Mutating a minibinder against a GrpB family protein

The target was a GrpB family protein from Acidiphilium: MDHVEMAEYDPAWPGMFETEARLLKRVLPPGFIVRMEHIGSTAVPGIAAKPVIDILAGVRDVEEARTIASPLLAPNGYTIWTGNPFTDRIMFIKGLPPAAVRRTHHLHMALLDGAMWDTLVFRDLLRADAAERVAYETLKRDLAIRFRDDRNGYTAAKSEHIQAAMQRARINVSR

The starting binder was: EEEEEEEAEALLDIYEIIMFELLDDFDSEDLMNLLGEAFRRLLRRVRRARRRGEATRQVIEELMREFIREFLRRAAERQ

Predicted structure:
Amino acid sequence: MDHVEMAEYDPAWPGMFETEARLLKRVLPPGFIVRMEHIGSTAVPGIAAKPVIDILAGVRDVEEARTIASPLLAPNGYTIWTGNPFTDRIMFIKGLPPAAVRRTHHLHMALLDGAMWDTLVFRDLLRADAAERVAYETLKRDLAIRFRDDRNGYTAAKSEHIQAAMQRARINVSR
Amino acid sequence: EEEEEEEAEALLDIYEIIMFELLDDFDSEDLMNLLGEAFRRLLRRVRRARRRGEATRQVIEELMREFIREFLRRAAERQ
């Protein structure tokens, strides 16, 4: 059953990111990752989230990264996600079932000038604006309860909320 | 024209964030792949609308809603 399950914010999440960041620097060639950021809801202190650590890593060339990183990451539990629709990034999943109990990390390797860095805008909005952070968490909790068996309603409402929040952030930034 | 193209690109960038936020909601690789396939179709439809000069905000928003409906329909067929 594919229910939406959230965990209360765990103050260990930033440390889990840092631990994995050190692993990645140890496993991958020096200078391979140009920039590394903790992204997603686990990067926002105080917000409930599915406990998957999302890592955004800037690389210079995605196809070269695919070729170099895949064999180095595989012994460390990472599987490349082949269903990825984007050409400016690749994604590895650590802990992908059924081979593991559950996902623990998503590693996104993206071009430094690619659109995926816009996930920082939403992260930073939630980090800086308590009202937006509370609104998003309240929405996710309410939707998880009210739409437990209605994934369509959950997904649509979440998408509309994120769209509106991002539009507000762009307006407020220009003011 | 250029202003509409910039607005359509901004909406697509927001939906890439939405796609990113949705990936954590699904534990199965099959469901993640269906989500990716649906998003790839969205991108093709947007490119087609742009070539036709029809990539208004309203059209892009409707294509984005169709992306969600198509994914959910296909996920239900796998159940």

All structures and changes in binding described here were predicted, not measured.

1. The first mutant combined p.Ile17Arg, p.Phe20Lys, p.Glu21Pro and p.Asp27Glu. Binder Ile17, Phe20 and Glu21 had covered a target surface including Ile39, Met116 and Phe122, while binder Asp27 paired with target Lys50 and Arg103. Predicted affinity fell sharply, and no reliable pose emerged. Burying charges and putting proline in helix 1 were plausible causes.

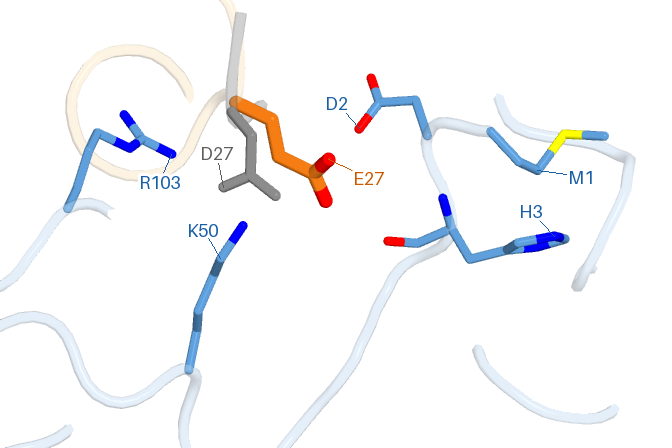
Binder p.Asp27Glu, overlaid on the earlier pose near target Asp2, Lys50 and Arg103, with the old side chain gray, the new orange and target residues blue. Here and below, any dashes link polar atoms that lie close in one sampled model; the description keeps to bonds found in a majority of the models.

2. The mutations p.Phe20Pro and p.Leu22Asp replaced a ring lying against target Ile39, His108 and Met116 and a leucine touching target Thr155. Computed binding went far down. The binder could not be placed with confidence, perhaps because proline disrupted its helix.

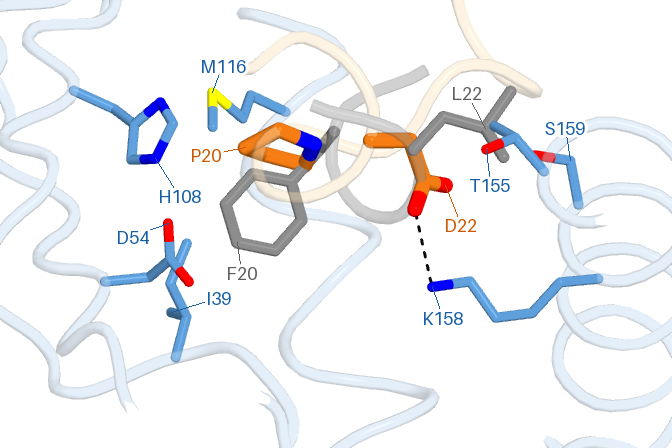
Binder p.Phe20Pro and p.Leu22Asp with target Ile39, His108, Met116 and Thr155.

3. Next, p.Phe20Leu replaced the same ring, and p.Ala75Tyr changed a helix 3 residue with no lasting contact. The modelled interaction got stronger, making this the running best. Binder Leu20 still touched target Ile39, Asp54 and Thr119, while binder Tyr75 hydrogen-bonded to target Asp2 and leaned on Arg151. Either the compact leucine or the tyrosine's reach could have helped.

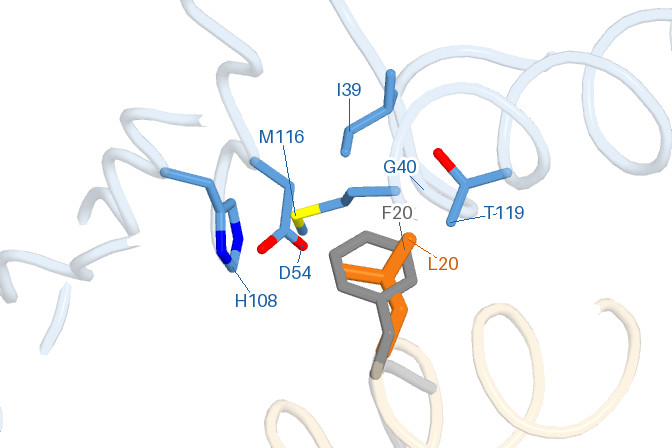
Binder p.Phe20Leu with target Ile39, Asp54 and Thr119.

4. This mutant carried p.Glu16Tyr, p.Leu20Met, p.Phe26Tyr and p.Tyr75Val. On the target, the glutamate had paired with Arg89, the leucine had touched Ile39, and both rings had met Arg151. Predicted affinity was lower. The new tyrosines hydrogen-bonded to target His108, Asn152 and Thr155, but apparently could not offset losses such as the salt bridge and binder Tyr75's contacts.

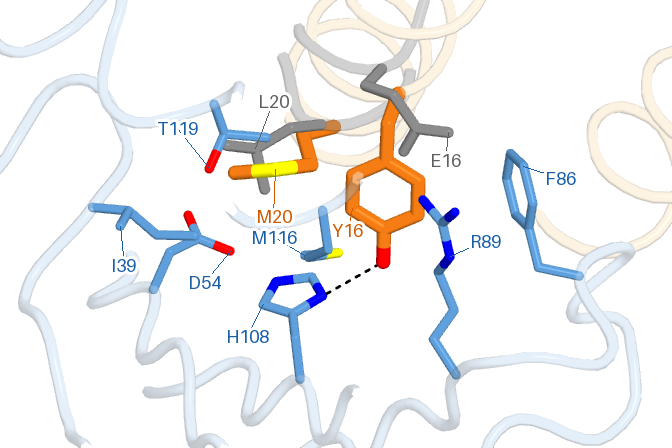
Binder p.Leu20Met and p.Glu16Tyr with target Ile39, Arg89 and His108.

5. With p.Ile68His and p.Gln79Ile, the replaced residues had only grazed the target, the first at Ala156 and Ser159, the second at Asp2. Computed binding stayed about level, and neither mutation was kept. Binder His68 rested on target Ala156 and the new isoleucine found no stable partner, suggesting peripheral positions.

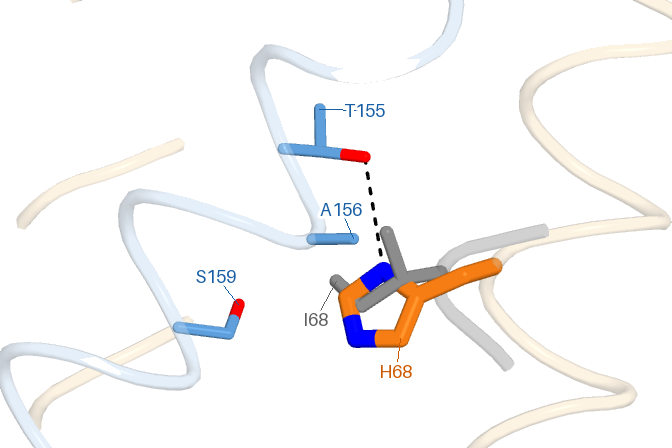
Binder p.Ile68His with target Thr155, Ala156 and Ser159.

6. The pair p.Phe26Ala and p.Leu43Gln removed a loop ring resting on target Arg151 and a helix 2 leucine brushing target Pro85. Predicted affinity rose, and both were carried forward. Binder Ala26 retained the backbone hydrogen bond to target Arg103, so the ring seemed dispensable. Binder Gln43 added a hydrogen bond to target Pro85's backbone, which leucine's side chain could not offer.

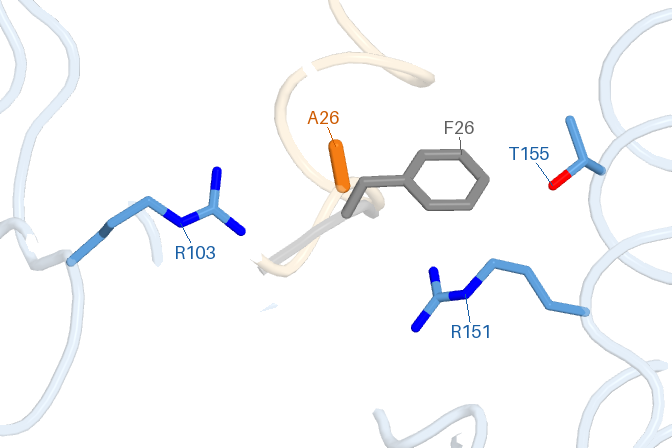
Binder p.Phe26Ala with target Arg103, Arg151 and Thr155.

7. Then came p.Asp13Lys, p.Leu20Lys, p.Asp24Gln and p.Phe71His. The old residues had, respectively, touched target Asp118, packed against Ile39, hydrogen-bonded to His106 and skimmed Thr155. The modelled interaction got much weaker. Binder Lys20 lay against target Ile39 and Met116, probably a costly place for a charge, and binder Gln24 exchanged the histidine bond for bonds to the target backbone.

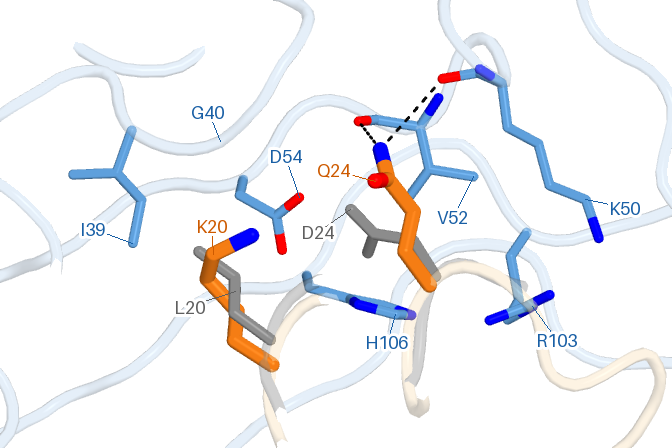
Binder p.Leu20Lys and p.Asp24Gln with target Ile39, Lys50, Val52 and His106.

8. In p.Ala10Leu with p.Leu31Asp, the alanine had lacked a steady partner and the leucine had just reached target Arg151. Predicted affinity hardly moved, so the running best stood. Binder Leu10 now touched target Arg170, without evident benefit, and binder Asp31 remained at the margin.

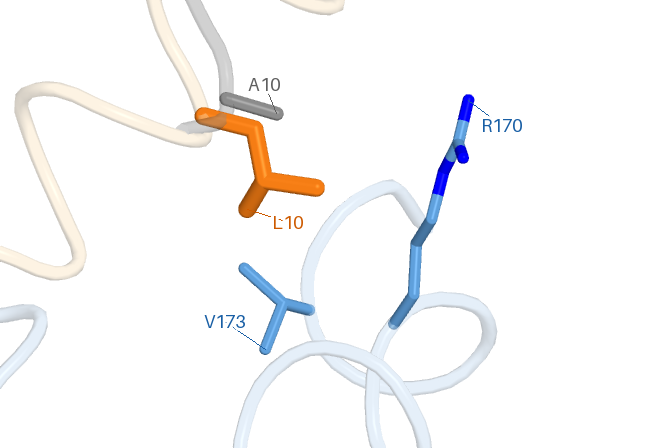
Binder p.Ala10Leu with target Arg170 and Val173.

9. The mutation p.Ala10Leu returned alongside p.Asp13Ile, p.Met19Phe and p.Leu72His, at positions that had touched target Asp118, Phe86 and Asn152, respectively. Computed binding went up, and all four joined the running best. Binder Leu10 met target Met166, binder Phe19 spread across target Trp81, Pro85 and Phe86, and binder His72 reached target Arg151. Broader aromatic packing and relief of charge repulsion beside target Asp118 may have contributed, though neither was isolated.

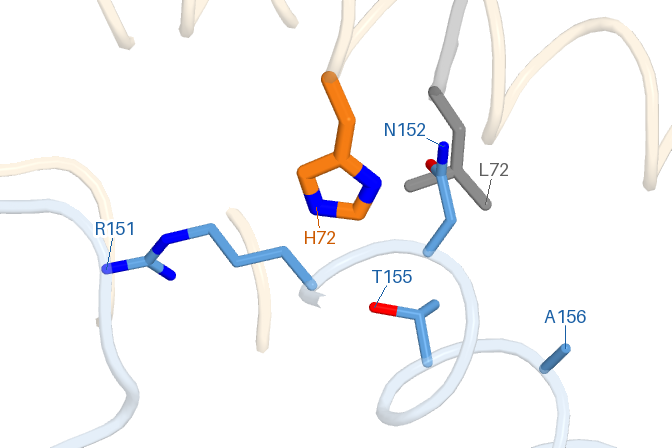
Binder p.Leu72His with target Arg151, Asn152 and Thr155.

10. In helix 2, p.Met32Lys altered a contact with target Trp81, Ile93 and Arg103, and p.Phe39Val one with target Pro85 and Phe86. The modelled interaction was essentially unchanged, and neither was retained. Both replacements kept most of those partners. Binder Lys32 hydrogen-bonded to target His106, possibly balancing repulsion from target Arg103.

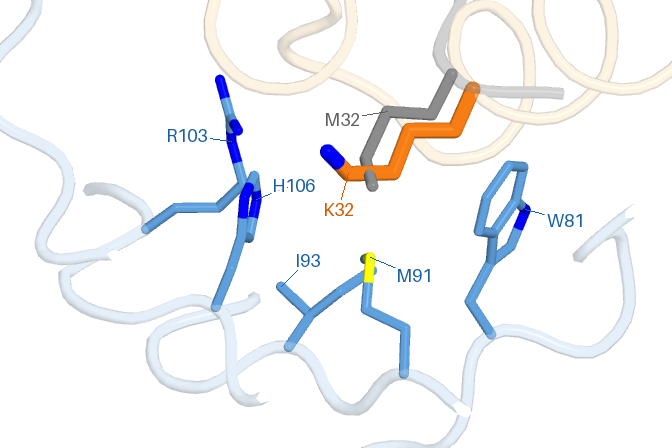
Binder p.Met32Lys with target Trp81, Ile93, Arg103 and His106.

11. Together, p.Phe19Met and p.Leu20Ile changed the ring on target Trp81, Pro85 and Phe86 and the leucine on target Ile39 and Asp54. Predicted affinity fell. Binder Met19 kept only target Phe86, and binder Ile20 left target Ile39 for Met116 and Thr119. Since both remained hydrophobic, shape probably mattered.

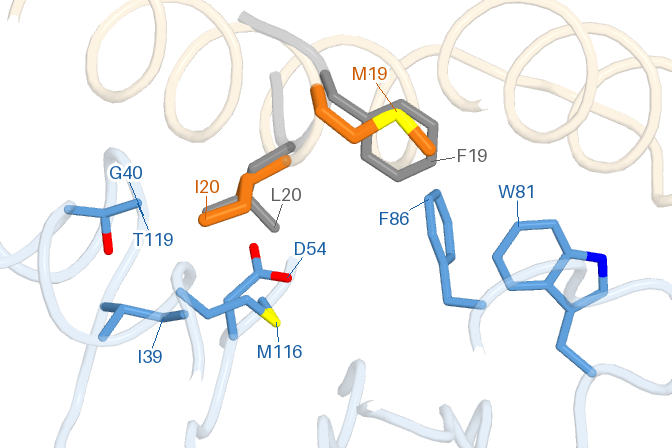
Binder p.Leu20Ile and p.Phe19Met with target Ile39, Trp81 and Phe86.

12. The mutations p.Glu7Met and p.Glu61Tyr replaced one glutamate without a persistent contact and another that grazed target Gln163. Computed binding was much the same, leaving the running best in place. Binder Met7 touched target Gln167 and binder Tyr61 hydrogen-bonded to target Glu160, contacts perhaps too exposed to add much.

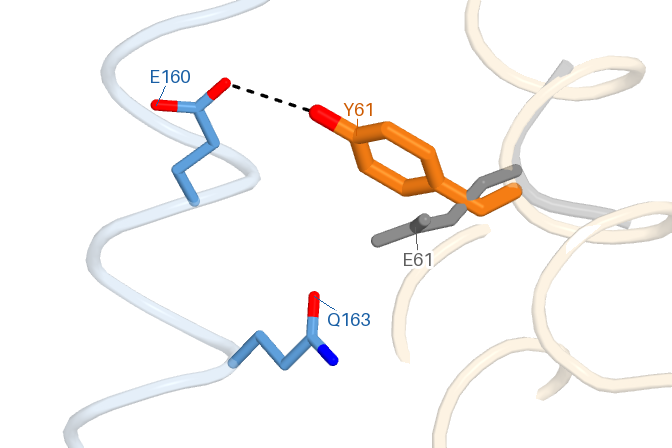
Binder p.Glu61Tyr with target Glu160 and Gln163.

13. Another mutant joined p.Glu21Trp, p.Met32Trp, p.Arg40Gly and p.His72Gln. Binder Glu21 had bonded to target Tyr136 and Lys158, and the others had touched target Trp81, Pro85 and Arg151, respectively. Predicted affinity was far lower. Binder Trp21 lodged among target Gly40, Phe122 and Tyr136, the pose shifted, and binder Gly40 made no lasting contact. Added bulk, the lost salt bridge and a helix loosened by glycine were all possible causes.

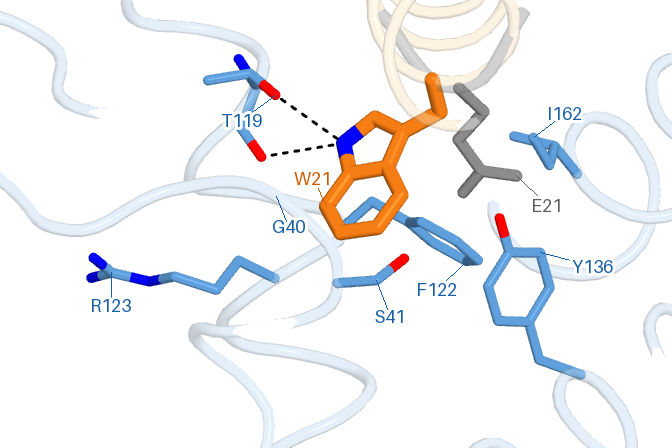
Binder p.Glu21Trp near target Gly40, Phe122 and Tyr136, with the old binder overlaid on the new pose.

14. With p.Glu6Trp and p.Ile13Thr, the affected contacts were a salt bridge to target Arg170 and packing against target Asp118. Predicted affinity held roughly steady, and neither was adopted. Binder Trp6 lay along target Gln167 and Arg170, while binder Thr13 still touched target Asp118, suggesting that different uncharged residues could serve there.

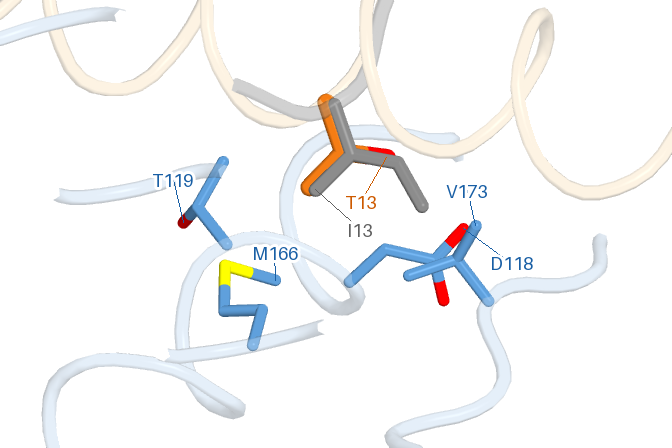
Binder p.Ile13Thr with target Asp118, Thr119 and Val173.

15. The pair p.Phe19His and p.Glu21Ser replaced the ring beside target Trp81 and the glutamate bonded to target Tyr136 and Lys158. Computed binding went down steeply. No trustworthy pose was available, but serine was probably too short for those bonds, and histidine may have been too polar for the aromatic patch.

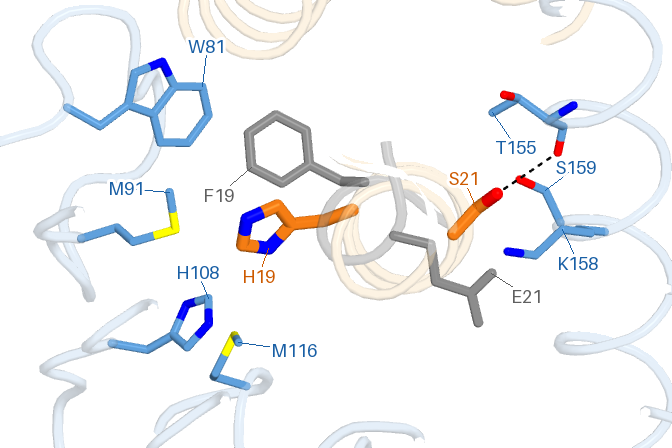
Binder p.Phe19His and p.Glu21Ser with target Trp81, Met91 and Lys158.

16. In p.Ile18Phe with p.Arg69Asn, the isoleucine had rested on target Ser159 and the arginine had brushed target Asn152. The modelled interaction got weaker. Binder Phe18 touched target Thr155 and Ser159, and binder Asn69 hydrogen-bonded to target Asn152. These contacts did not explain the decline.

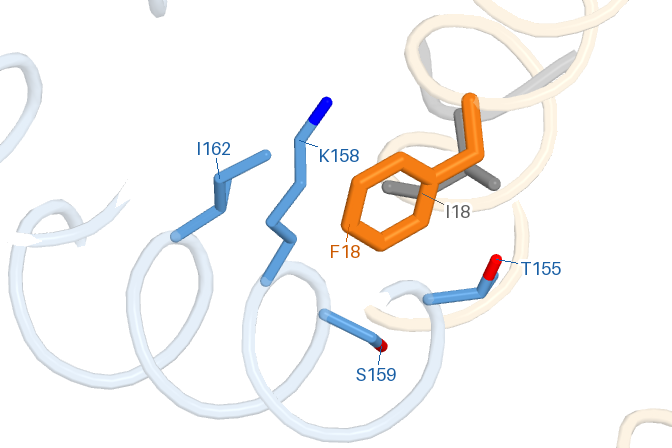
Binder p.Ile18Phe with target Thr155, Ser159 and Ile162.

The overall best was mutant 9, with far higher predicted affinity than the start and a confidently modelled interface. It carried p.Ala10Leu, p.Asp13Ile, p.Met19Phe, p.Phe20Leu, p.Phe26Ala, p.Leu43Gln, p.Leu72His and p.Ala75Tyr.

Its sequence was: EEEEEEEAELLLIIYEIIFLELLDDADSEDLMNLLGEAFRRLQRRVRRARRRGEATRQVIEELMREFIREFHRRYAERQ

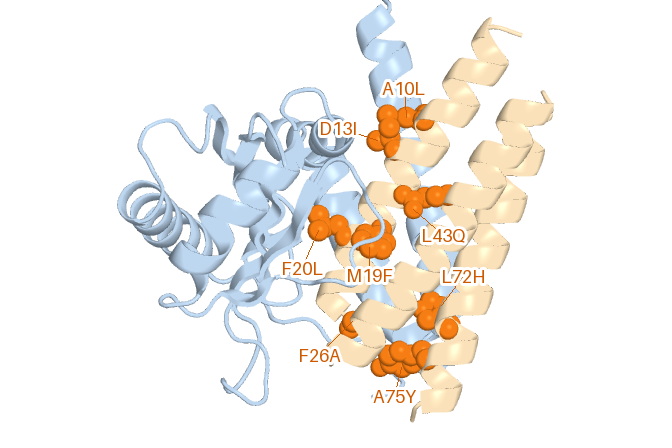
The final complex, with the target pale blue, the binder pale orange and side chains differing from the start as orange spheres.

The predictions favored an interface carried by binder helix 1, although mutations always came in groups, so individual preferences remained inferences. That helix did best with an uncharged residue at 13 beside target Asp118, phenylalanine at 19 against target Trp81 and Phe86, and leucine at 20 against target Ile39. It retained glutamates at 16 and 21 for target Arg89 and Lys158, isoleucines at 14, 17 and 18 for packing, and aspartate at 24 for target His106.

Elsewhere on the binder, the favored combination had a small residue at 26, a hydrogen-bond donor at 43, and polar rings at 72 and 75 against target Arg151. Extra peripheral contacts made little difference. The predictions argued most strongly against combinations that put proline in helix 1, placed positive charge at binder positions 17 or 20, or replaced binder Glu21.